A minibinder against a Burkholderiales fimbrial usher protein

The starting design is a 65-residue minibinder that lays its first strand alongside a strand of the target, a fimbria/pilus outer membrane usher protein, or possibly one domain of it. The binder's first helix covers the adjoining surface, and its tail reaches a separate patch. All structures and binding effects here are computed from modelled interfaces, not measured.

Target: SVSGAFVAWRGGVVLTPTVGDTFGIVDARGAGGARIANASGLRLDSRGYGLVSNLTPFAQNTVEVDPHGLPLNVQFKSTIQNVVPTAGAIVPVQFEVEAGGRAVVIRARQADGETVPFGAEVLDGAGNLVGTVAQGSRIVANNLADDAGRLTVKWGAQAAQQCVLDYAIPEDGGHPGRPFLLLQGTCVQGQ

Starting design: DELYYVLEFEGLTRSEVREVERMAERIARLAKEDTPENRRRIREILRELRRRFGVTSRIIKAQNQ

Predicted structure:
Amino acid sequence: SVSGAFVAWRGGVVLTPTVGDTFGIVDARGAGGARIANASGLRLDSRGYGLVSNLTPFAQNTVEVDPHGLPLNVQFKSTIQNVVPTAGAIVPVQFEVEAGGRAVVIRARQADGETVPFGAEVLDGAGNLVGTVAQGSRIVANNLADDAGRLTVKWGAQAAQQCVLDYAIPEDGGHPGRPFLLLQGTCVQGQ
Amino acid sequence: DELYYVLEFEGLTRSEVREVERMAERIARLAKEDTPENRRRIREILRELRRRFGVTSRIIKAQNQ
């Protein structure tokens, strides 16, 4: 036989073996399966909901989500939230997670056949950091807003220390339900 | 004023817990729109949970931070 509790609200349902007197309801949608660092063995469910029991009333409680092991396209604005509950309170603990942006891996070479430097930053057309260069001259980019665009690969401040590459994601590739799409391309230095 | 429904159960089979979960999910869906009709439907579900499974319930307003 099984004992415990469900907590239901407009955001969903969570299961807990105990409710405790003062607890937090974690909402980290997009980060399902992540661990809550303050509660050994506690993981968010597949939708990103969880419960942190036994918060200390009238004190600052830090709730931290561990992003290790999550898919490449999952990004947290902050992995830490602080709450100060009263005794017997239910406190929502909301984490902003960006998941489901487009993700690609681009096997890229410079025009002269040289590899793109490991660790180089990858910027989108708006200048946002969207990825890095991994081993094997692979551009790893996530959270791309558009199906096609231009990436700037940058490994220094000078114009000779960057190159640009155009990408296009086929209509059925790179979607949020798929982890990534492998593409190829040439990264061209522009002066 | 967000409401939370705490549904406590004791000594249920795994099959019964799955059914309680399904009923809790119905409560959550109704809670998305706070209307007198949906509150009435939620109360009906809470009565069924108690009658069928002995589930006790508490309704709590969330503390905003």
């Amino acid at each position: 036989s099984v004992s415990g509790a469900f907590v239901a609200w407009r955001g969903g349902v969570v299961l807990t073996p105990t409710v405790g007197d003062t607890f937090g309801i974690v909402d980290a949608r997009g980060a399902g399966g992540a661990r809550i660092a303050n509660a050994s063995g506690l993981r968010l469910d597949s939708r990103g909901y969880g419960l942190v029991s036994n918060l200390t009333p009238f004190a600052q409680n830090t709730v931290e989500v561990d992003p290790h092991g999550l898919p490449l396209n999952v990004q947290f604005k902050s992995t830490i939230q602080n709450v100060v509950p009263t005794a017997g309170a239910i406190v929502p603990v909301q984490f902003e997670v960006e998941a489901g942006g487009r993700a690609v891996v681009i096997r890229a070479r410079q025009a002269d056949g040289e590899t793109v430097p490991f660790g180089a930053e990858v910027l989108d057309g708006a200048g946002n950091l969207v990825g890095t260069v991994a081993q094997g001259s692979r551009i790893v980019a996530n959270n791309l807003a558009d199906d096609a665009g231009r990436l700037t690969v940058k490994w220094g401040a000078q114009a000779a220390q960057q190159c640009v590459l155009d990408y296009a994601i086929p209509e059925d590739g790179g979607h949020p339900g798929r982890p990534f799409l492998l593409l190829q391309g040439t990264c061209v230095q522009g002066q | 004023d967000e409401l939370y429904y705490v549904l406590e159960f004791e000594g249920l089979t795994r099959s019964e817990v799955r059914e309680v979960e399904r009923m809790a999910e119905r409560i959550a869906r109704l809670a998305k729109e706070d209307t007198p009709e949906n509150r009435r439907r939620i109360r009906e579900i809470l009565r069924e949970l108690r009658r069928r499974f002995g589930v006790t319930s508490r309704i709590i307003k969330a503390q905003n931070q």

Each variant substitutes binder residues in the parent sequence, the best design so far, and is compared with it.

1. Problem: Gly11 hydrogen-bonds through its backbone to target Val2 and Ser3. What does leucine in its place do to affinity? Solution: Predicted affinity holds, and the parent stays. Leucine adds contact with target Ser1 and keeps the bonds, which need no particular side chain.

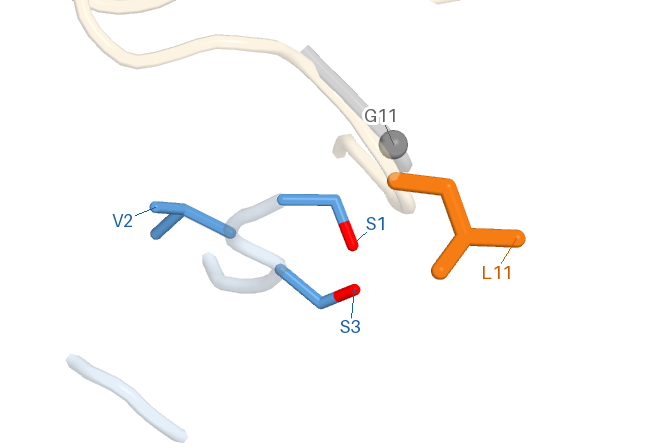
Leucine in place of Gly11 near target Ser1, Val2 and Ser3, with the old residue gray, the new orange and the target blue. These views use one predicted model apiece and draw its polar contacts as dashes; the discussion ignores those that don't recur across predictions.

2. Problem: Phe9 lies against target Val2 through Phe6 and Leu15. Say whether tyrosine in its place hurts or helps binding. Solution: Neither, by prediction, so the parent stays. The ring keeps the same neighbours, and its hydroxyl finds no target partner.

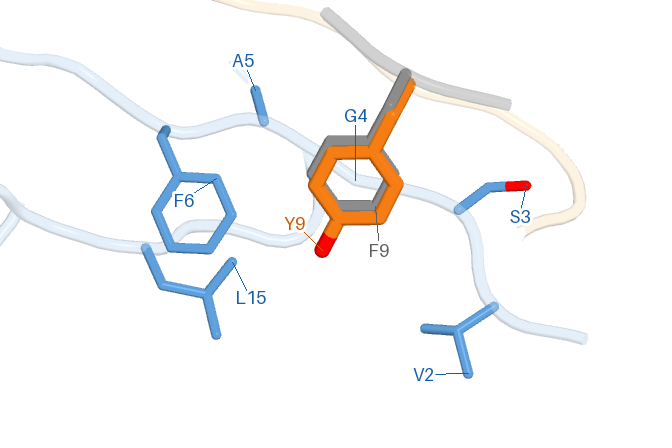
Tyrosine in place of Phe9, with target Val2 through Phe6 and Leu15.

3. Problem: Tyr5 touches target Ala8, Gly11 bonds to target Val2 and Ser3, and Glu25 touches target Val13. Do tryptophan, valine and phenylalanine in their respective places weaken the interaction? Solution: No, the modelled interaction is essentially unaffected, and the parent stays. The new side chains also reach target Trp9, Ser1 and Arg47, respectively, without net benefit.

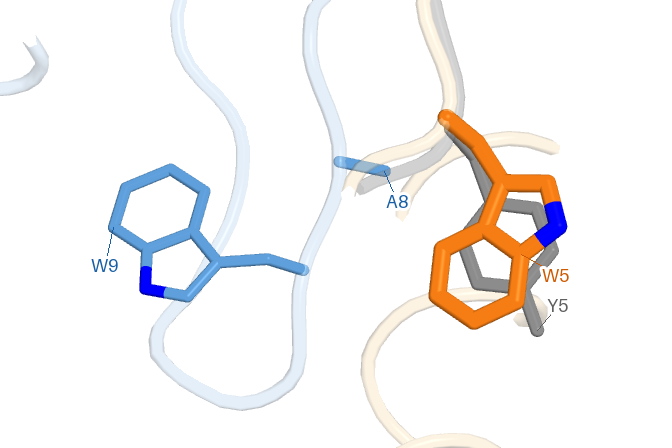
Tryptophan in place of Tyr5, with target Ala8 and Trp9.

4. Problem: Leu7 rests on target Phe6 and pairs with its backbone. Assess whether threonine in its place is likely to gain or lose affinity. Solution: Likely neither; the parent stays. The side-chain contact goes, as does binder Val6's with target Val19, but the backbone bond survives and may matter more.

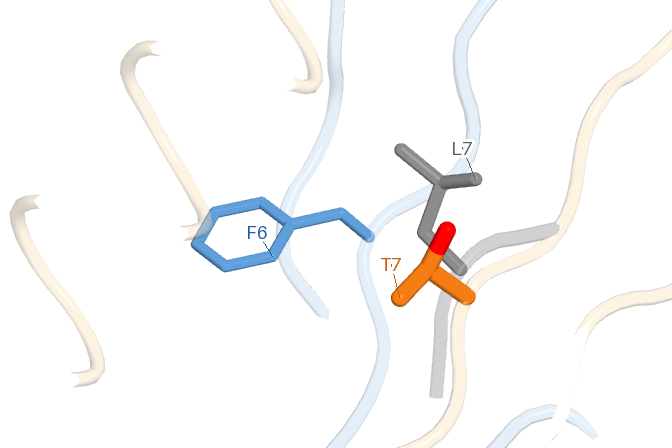
Threonine in place of Leu7, with target Phe6.

5. Problem: In the tail, Gln63 hydrogen-bonds to target Val84, Thr86 and Ile90 and touches Pro85, Ala89 and Val91. What does leucine in its place do to affinity? Solution: It reduces predicted affinity and is dropped. Leu63 has no lasting target contact, while binder Ala62 loses target Pro92 and Gln65 loses target Val83. Glutamine's amide, whose bonds leucine cannot make, probably anchors the tail.

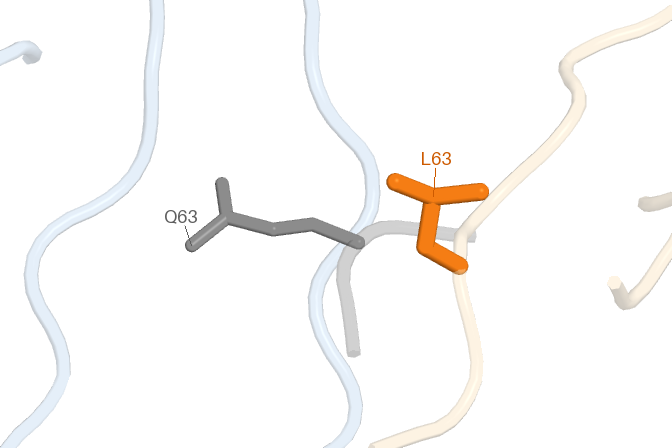
Leucine in place of Gln63, with the old binder overlaid on the new pose and no target residue near enough to draw.

6. Problem: Val6 contacts target Val7 and Val19. Say whether alanine in its place hurts or helps. Solution: Predicted binding is about the same, and the parent stays. Alanine only grazes those residues and target Phe6, suggesting that valine's extra bulk contributes little.

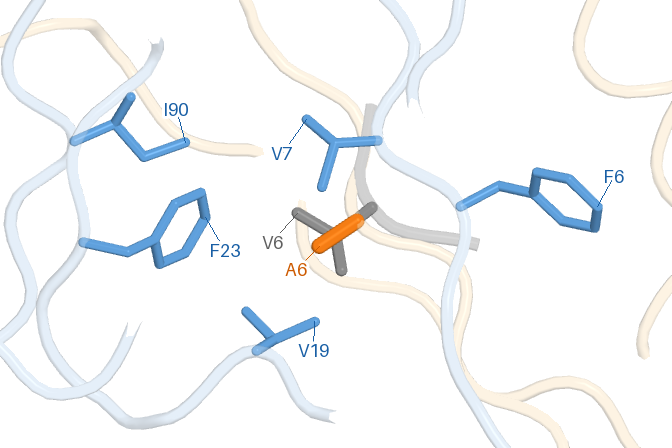
Alanine in place of Val6, with target Phe6, Val7, Val19, Phe23 and Ile90.

7. Problem: Glu25, on the first helix, touches target Val13. Does tryptophan in its place weaken the interaction? Solution: No, the modelled interaction tightens, and this becomes the parent. Trp25 spans target Gly12, Val13 and Arg47. Its broad ring probably covers this patch better than glutamate; the smaller phenylalanine, tried only in combination, misses Gly12.

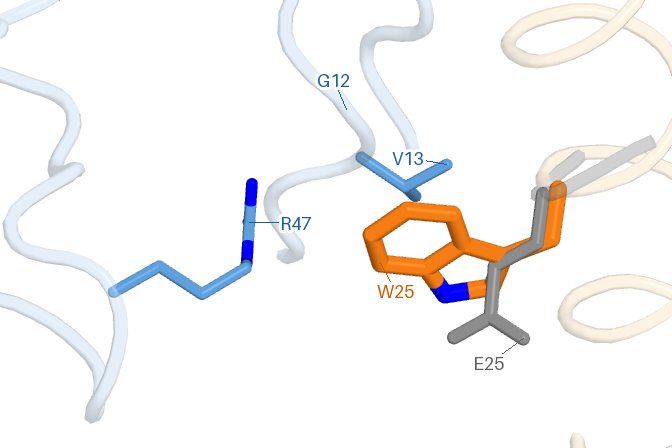
Tryptophan in place of Glu25, with target Gly12, Val13 and Arg47.

8. Problem: Glu10 only brushes target Val2 and Ser3. Assess whether alanine in its place is likely to gain or lose affinity. Solution: Affinity probably holds, and the parent stays. Alanine is equally peripheral, so the charge seems dispensable.

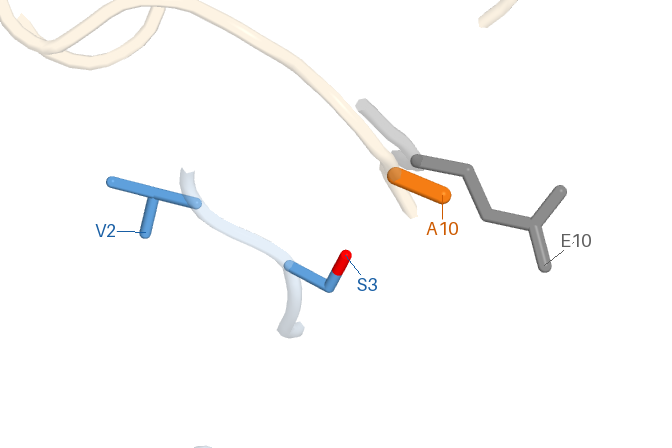
Alanine in place of Glu10, with target Val2 and Ser3.

9. Problem: Asn64, in the tail, skims target Pro92. What does tyrosine in its place do to affinity? Solution: It raises predicted affinity and is carried forward. Tyr64 settles against Pro92, and binder Gln65 gains contact with target Val84. Aromatic rings pair well with proline, which may steady the tail.

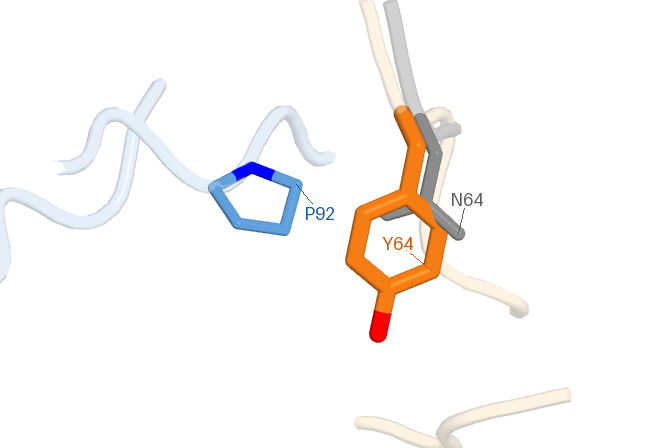
Tyrosine in place of Asn64, with target Pro92.

10. Problem: Glu8 brushes target Gly4 and Ala5, Ile60 contacts target Ile90, and Ala62 contacts target Pro92. Say whether proline, valine and glycine in their respective places hurt or help. Solution: Together they do neither in the model, and the parent stays. Pro8 remains peripheral and Val60 still reaches Ile90. Gly62 only skims the target and binder Val6 loses target Val19, apparently tolerable losses here.

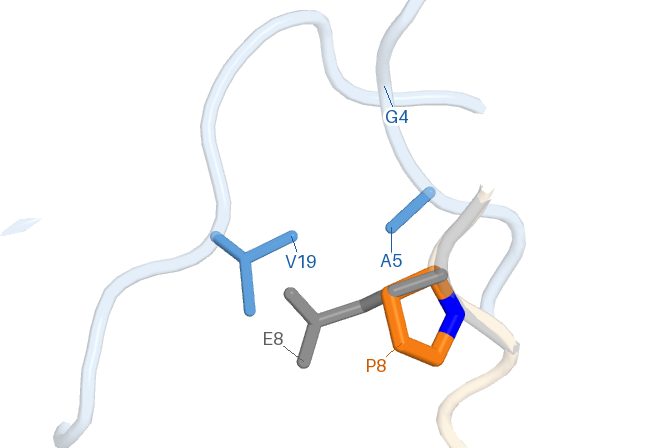
Proline in place of Glu8, with target Gly4, Ala5 and Val19.

11. Problem: Ala62 sits against target Pro92. Does valine in its place weaken the interaction? Solution: Yes, it weakens the predicted interaction and is dropped. Valine still touches Pro92, and binder Tyr4 gains a hydrogen bond to target Trp9, so the contacts do not explain the loss. A branched side chain may constrain the tail.

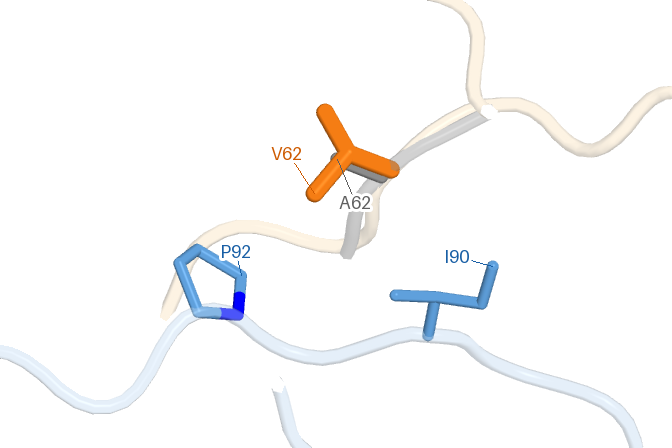
Valine in place of Ala62, with target Ile90 and Pro92.

12. Problem: Arg58 grazes target Val19 through Asp21, Lys61 grazes target Ile90, and Gln65 touches target Val83, Val84 and Val91. Assess whether lysine, arginine and aspartate in their respective places gain or lose affinity. Solution: The variant is likely to lose affinity and is dropped. Lys58 and Arg61 make no sustained contact, and Asp65 keeps only the hydrogen bond to Val84's backbone. A short, charged side chain may suit these valines poorly, though no substitution is isolated.

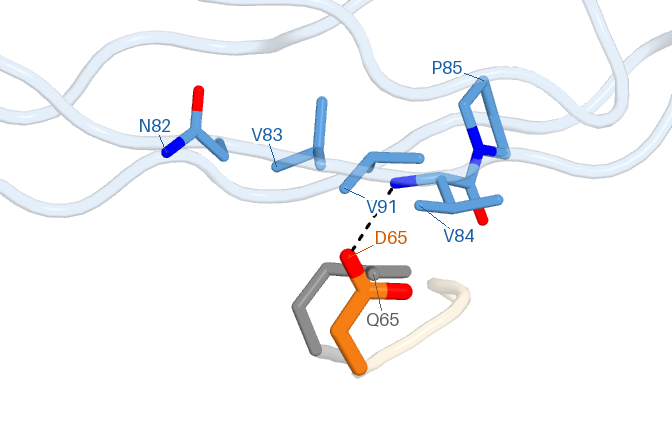
Aspartate in place of Gln65, with target Asn82 through Pro85 and Val91.

13. Problem: Phe9 covers target Val2 through Phe6 and Leu15, Glu21 touches target Phe6, and Ala28 touches target Gly12. What do histidine, aspartate and serine in their respective places do to affinity? Solution: They leave predicted affinity about level, and the parent stays. His9 loses target Ala5 and Leu15 but bonds to Val2's backbone, and Asp21 keeps Phe6. Ser28 bonds to the backbone of target Trp9 and Gly12, and binder Glu2 to Trp9. These hydrogen bonds may offset the lost packing.

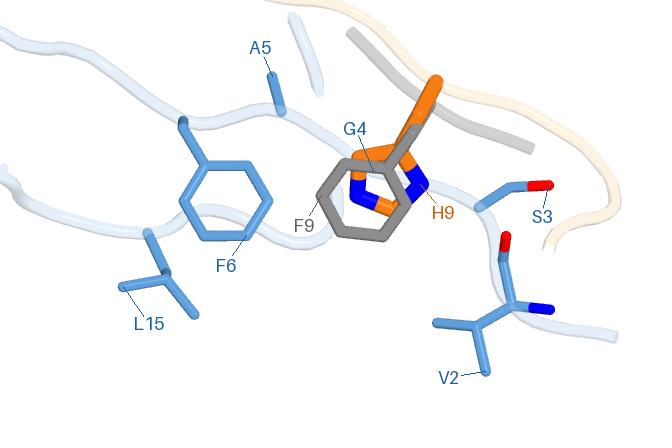
Histidine in place of Phe9, with target Val2 through Phe6 and Leu15.

14. Problem: Tyr4 nestles among target Val7, Trp9, Ile25 and Ile90, Tyr5 touches target Ala8, and Leu12 pairs with target Val2's backbone. Say whether glutamate, glutamine and methionine in their respective places hurt or help. Solution: They hurt predicted binding greatly and are dropped. Glu4 forms a salt bridge with target Arg10 but keeps only Trp9 of its hydrophobic neighbours. Gln5 and Met12 make only backbone bonds, and binder Glu2, Val6 and Ala62 lose contacts. Swapping Tyr4's ring for a charge is a plausible cause, though untested alone.

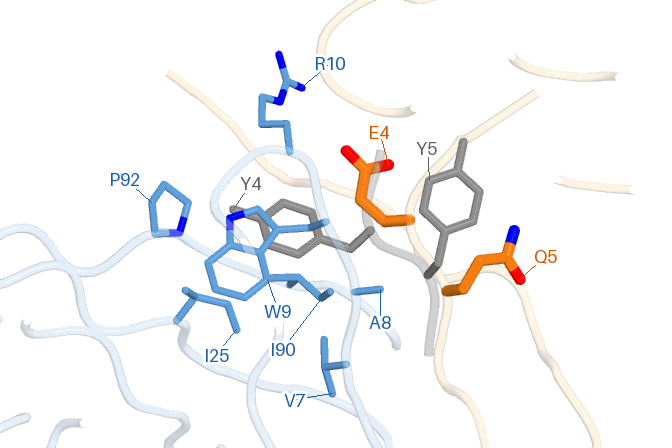
Glutamate and glutamine in place of Tyr4 and Tyr5, with target Val7 through Arg10, Ile25, Ile90 and Pro92.

15. Problem: Glu10 brushes target Val2 and Ser3, Pro36 on the second helix makes no lasting contact, and Lys61 grazes target Ile90. Do alanine, arginine and proline in their respective places weaken the interaction? Solution: No, the modelled interaction tightens, and all three are carried forward. None gains a contact itself. Binder Glu2 bonds to target Arg10's backbone, while Gln63 gains packing against target Thr86 and loses its bond to Val84. Ala10 alone was neutral earlier; Pro61 might stiffen the tail's base, but the cause remains unresolved.

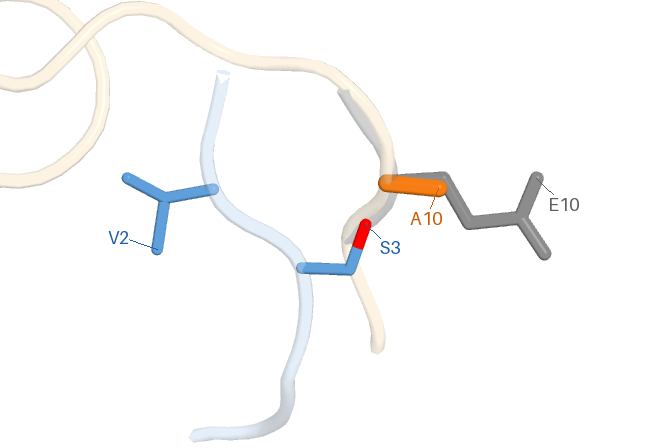
Alanine in place of Glu10, with target Val2 and Ser3.

16. Problem: Glu8 skims target Gly4, Ala5 and Val19, Ala24 contacts target Phe6 and Val13, and Ala62 contacts target Pro92. Assess whether arginine, lysine and glycine in their respective places gain or lose affinity. Solution: The variant is likely to lose affinity and is dropped. Arg8 bonds to the backbone of target Val19 and Gly20, but Lys24 loses Val13, Gly62 only skims Pro92, and binder Phe9 loses target Ala5 and Leu15. Since Gly62 was tolerated in another combination, lysine crowding the helix face is a possible cause.

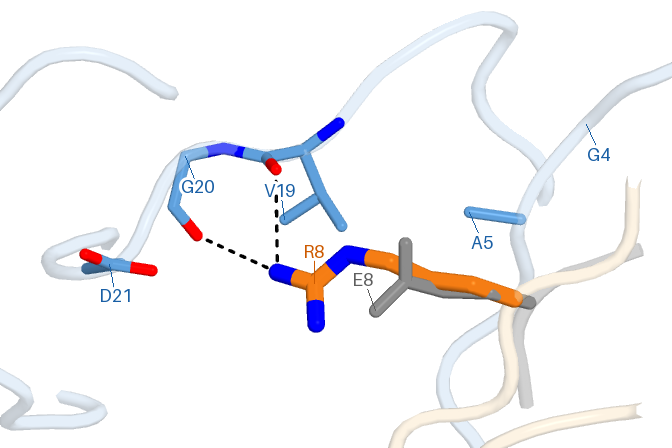
Arginine in place of Glu8, with target Gly4, Ala5, Val19, Gly20 and Asp21.

The best design overall is variant 15, carrying Ala10, Trp25, Arg36, Pro61 and Tyr64. It is predicted to bind far better than the start, with a confidently modelled interface.

Final design: DELYYVLEFAGLTRSEVREVERMAWRIARLAKEDTRENRRRIREILRELRRRFGVTSRIIPAQYQ

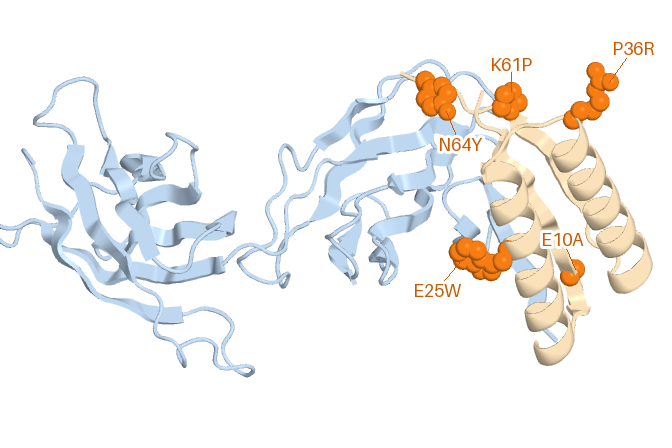
The final complex, with the target pale blue, the binder pale orange and the changed side chains as orange spheres.

The predictions favor a binder strand paired with target Val2 through Ala8, with a ring at binder position 9 and, probably, Tyr4 in the hydrophobic patch around target Trp9. Binder positions 6, 7, 10 and 11 tolerate other side chains. On the helix, they favor tryptophan at 25, over target Gly12, Val13 and Arg47, and perhaps a small residue at 24. In the tail, they favor a small residue at 62, hydrogen-bonding glutamine at 63 and tyrosine at 64 against target Pro92. They disfavor valine at 62 and leucine at 63 and, on evidence from combined substitutions only, glutamate at 4, lysine at 24 and aspartate at 65.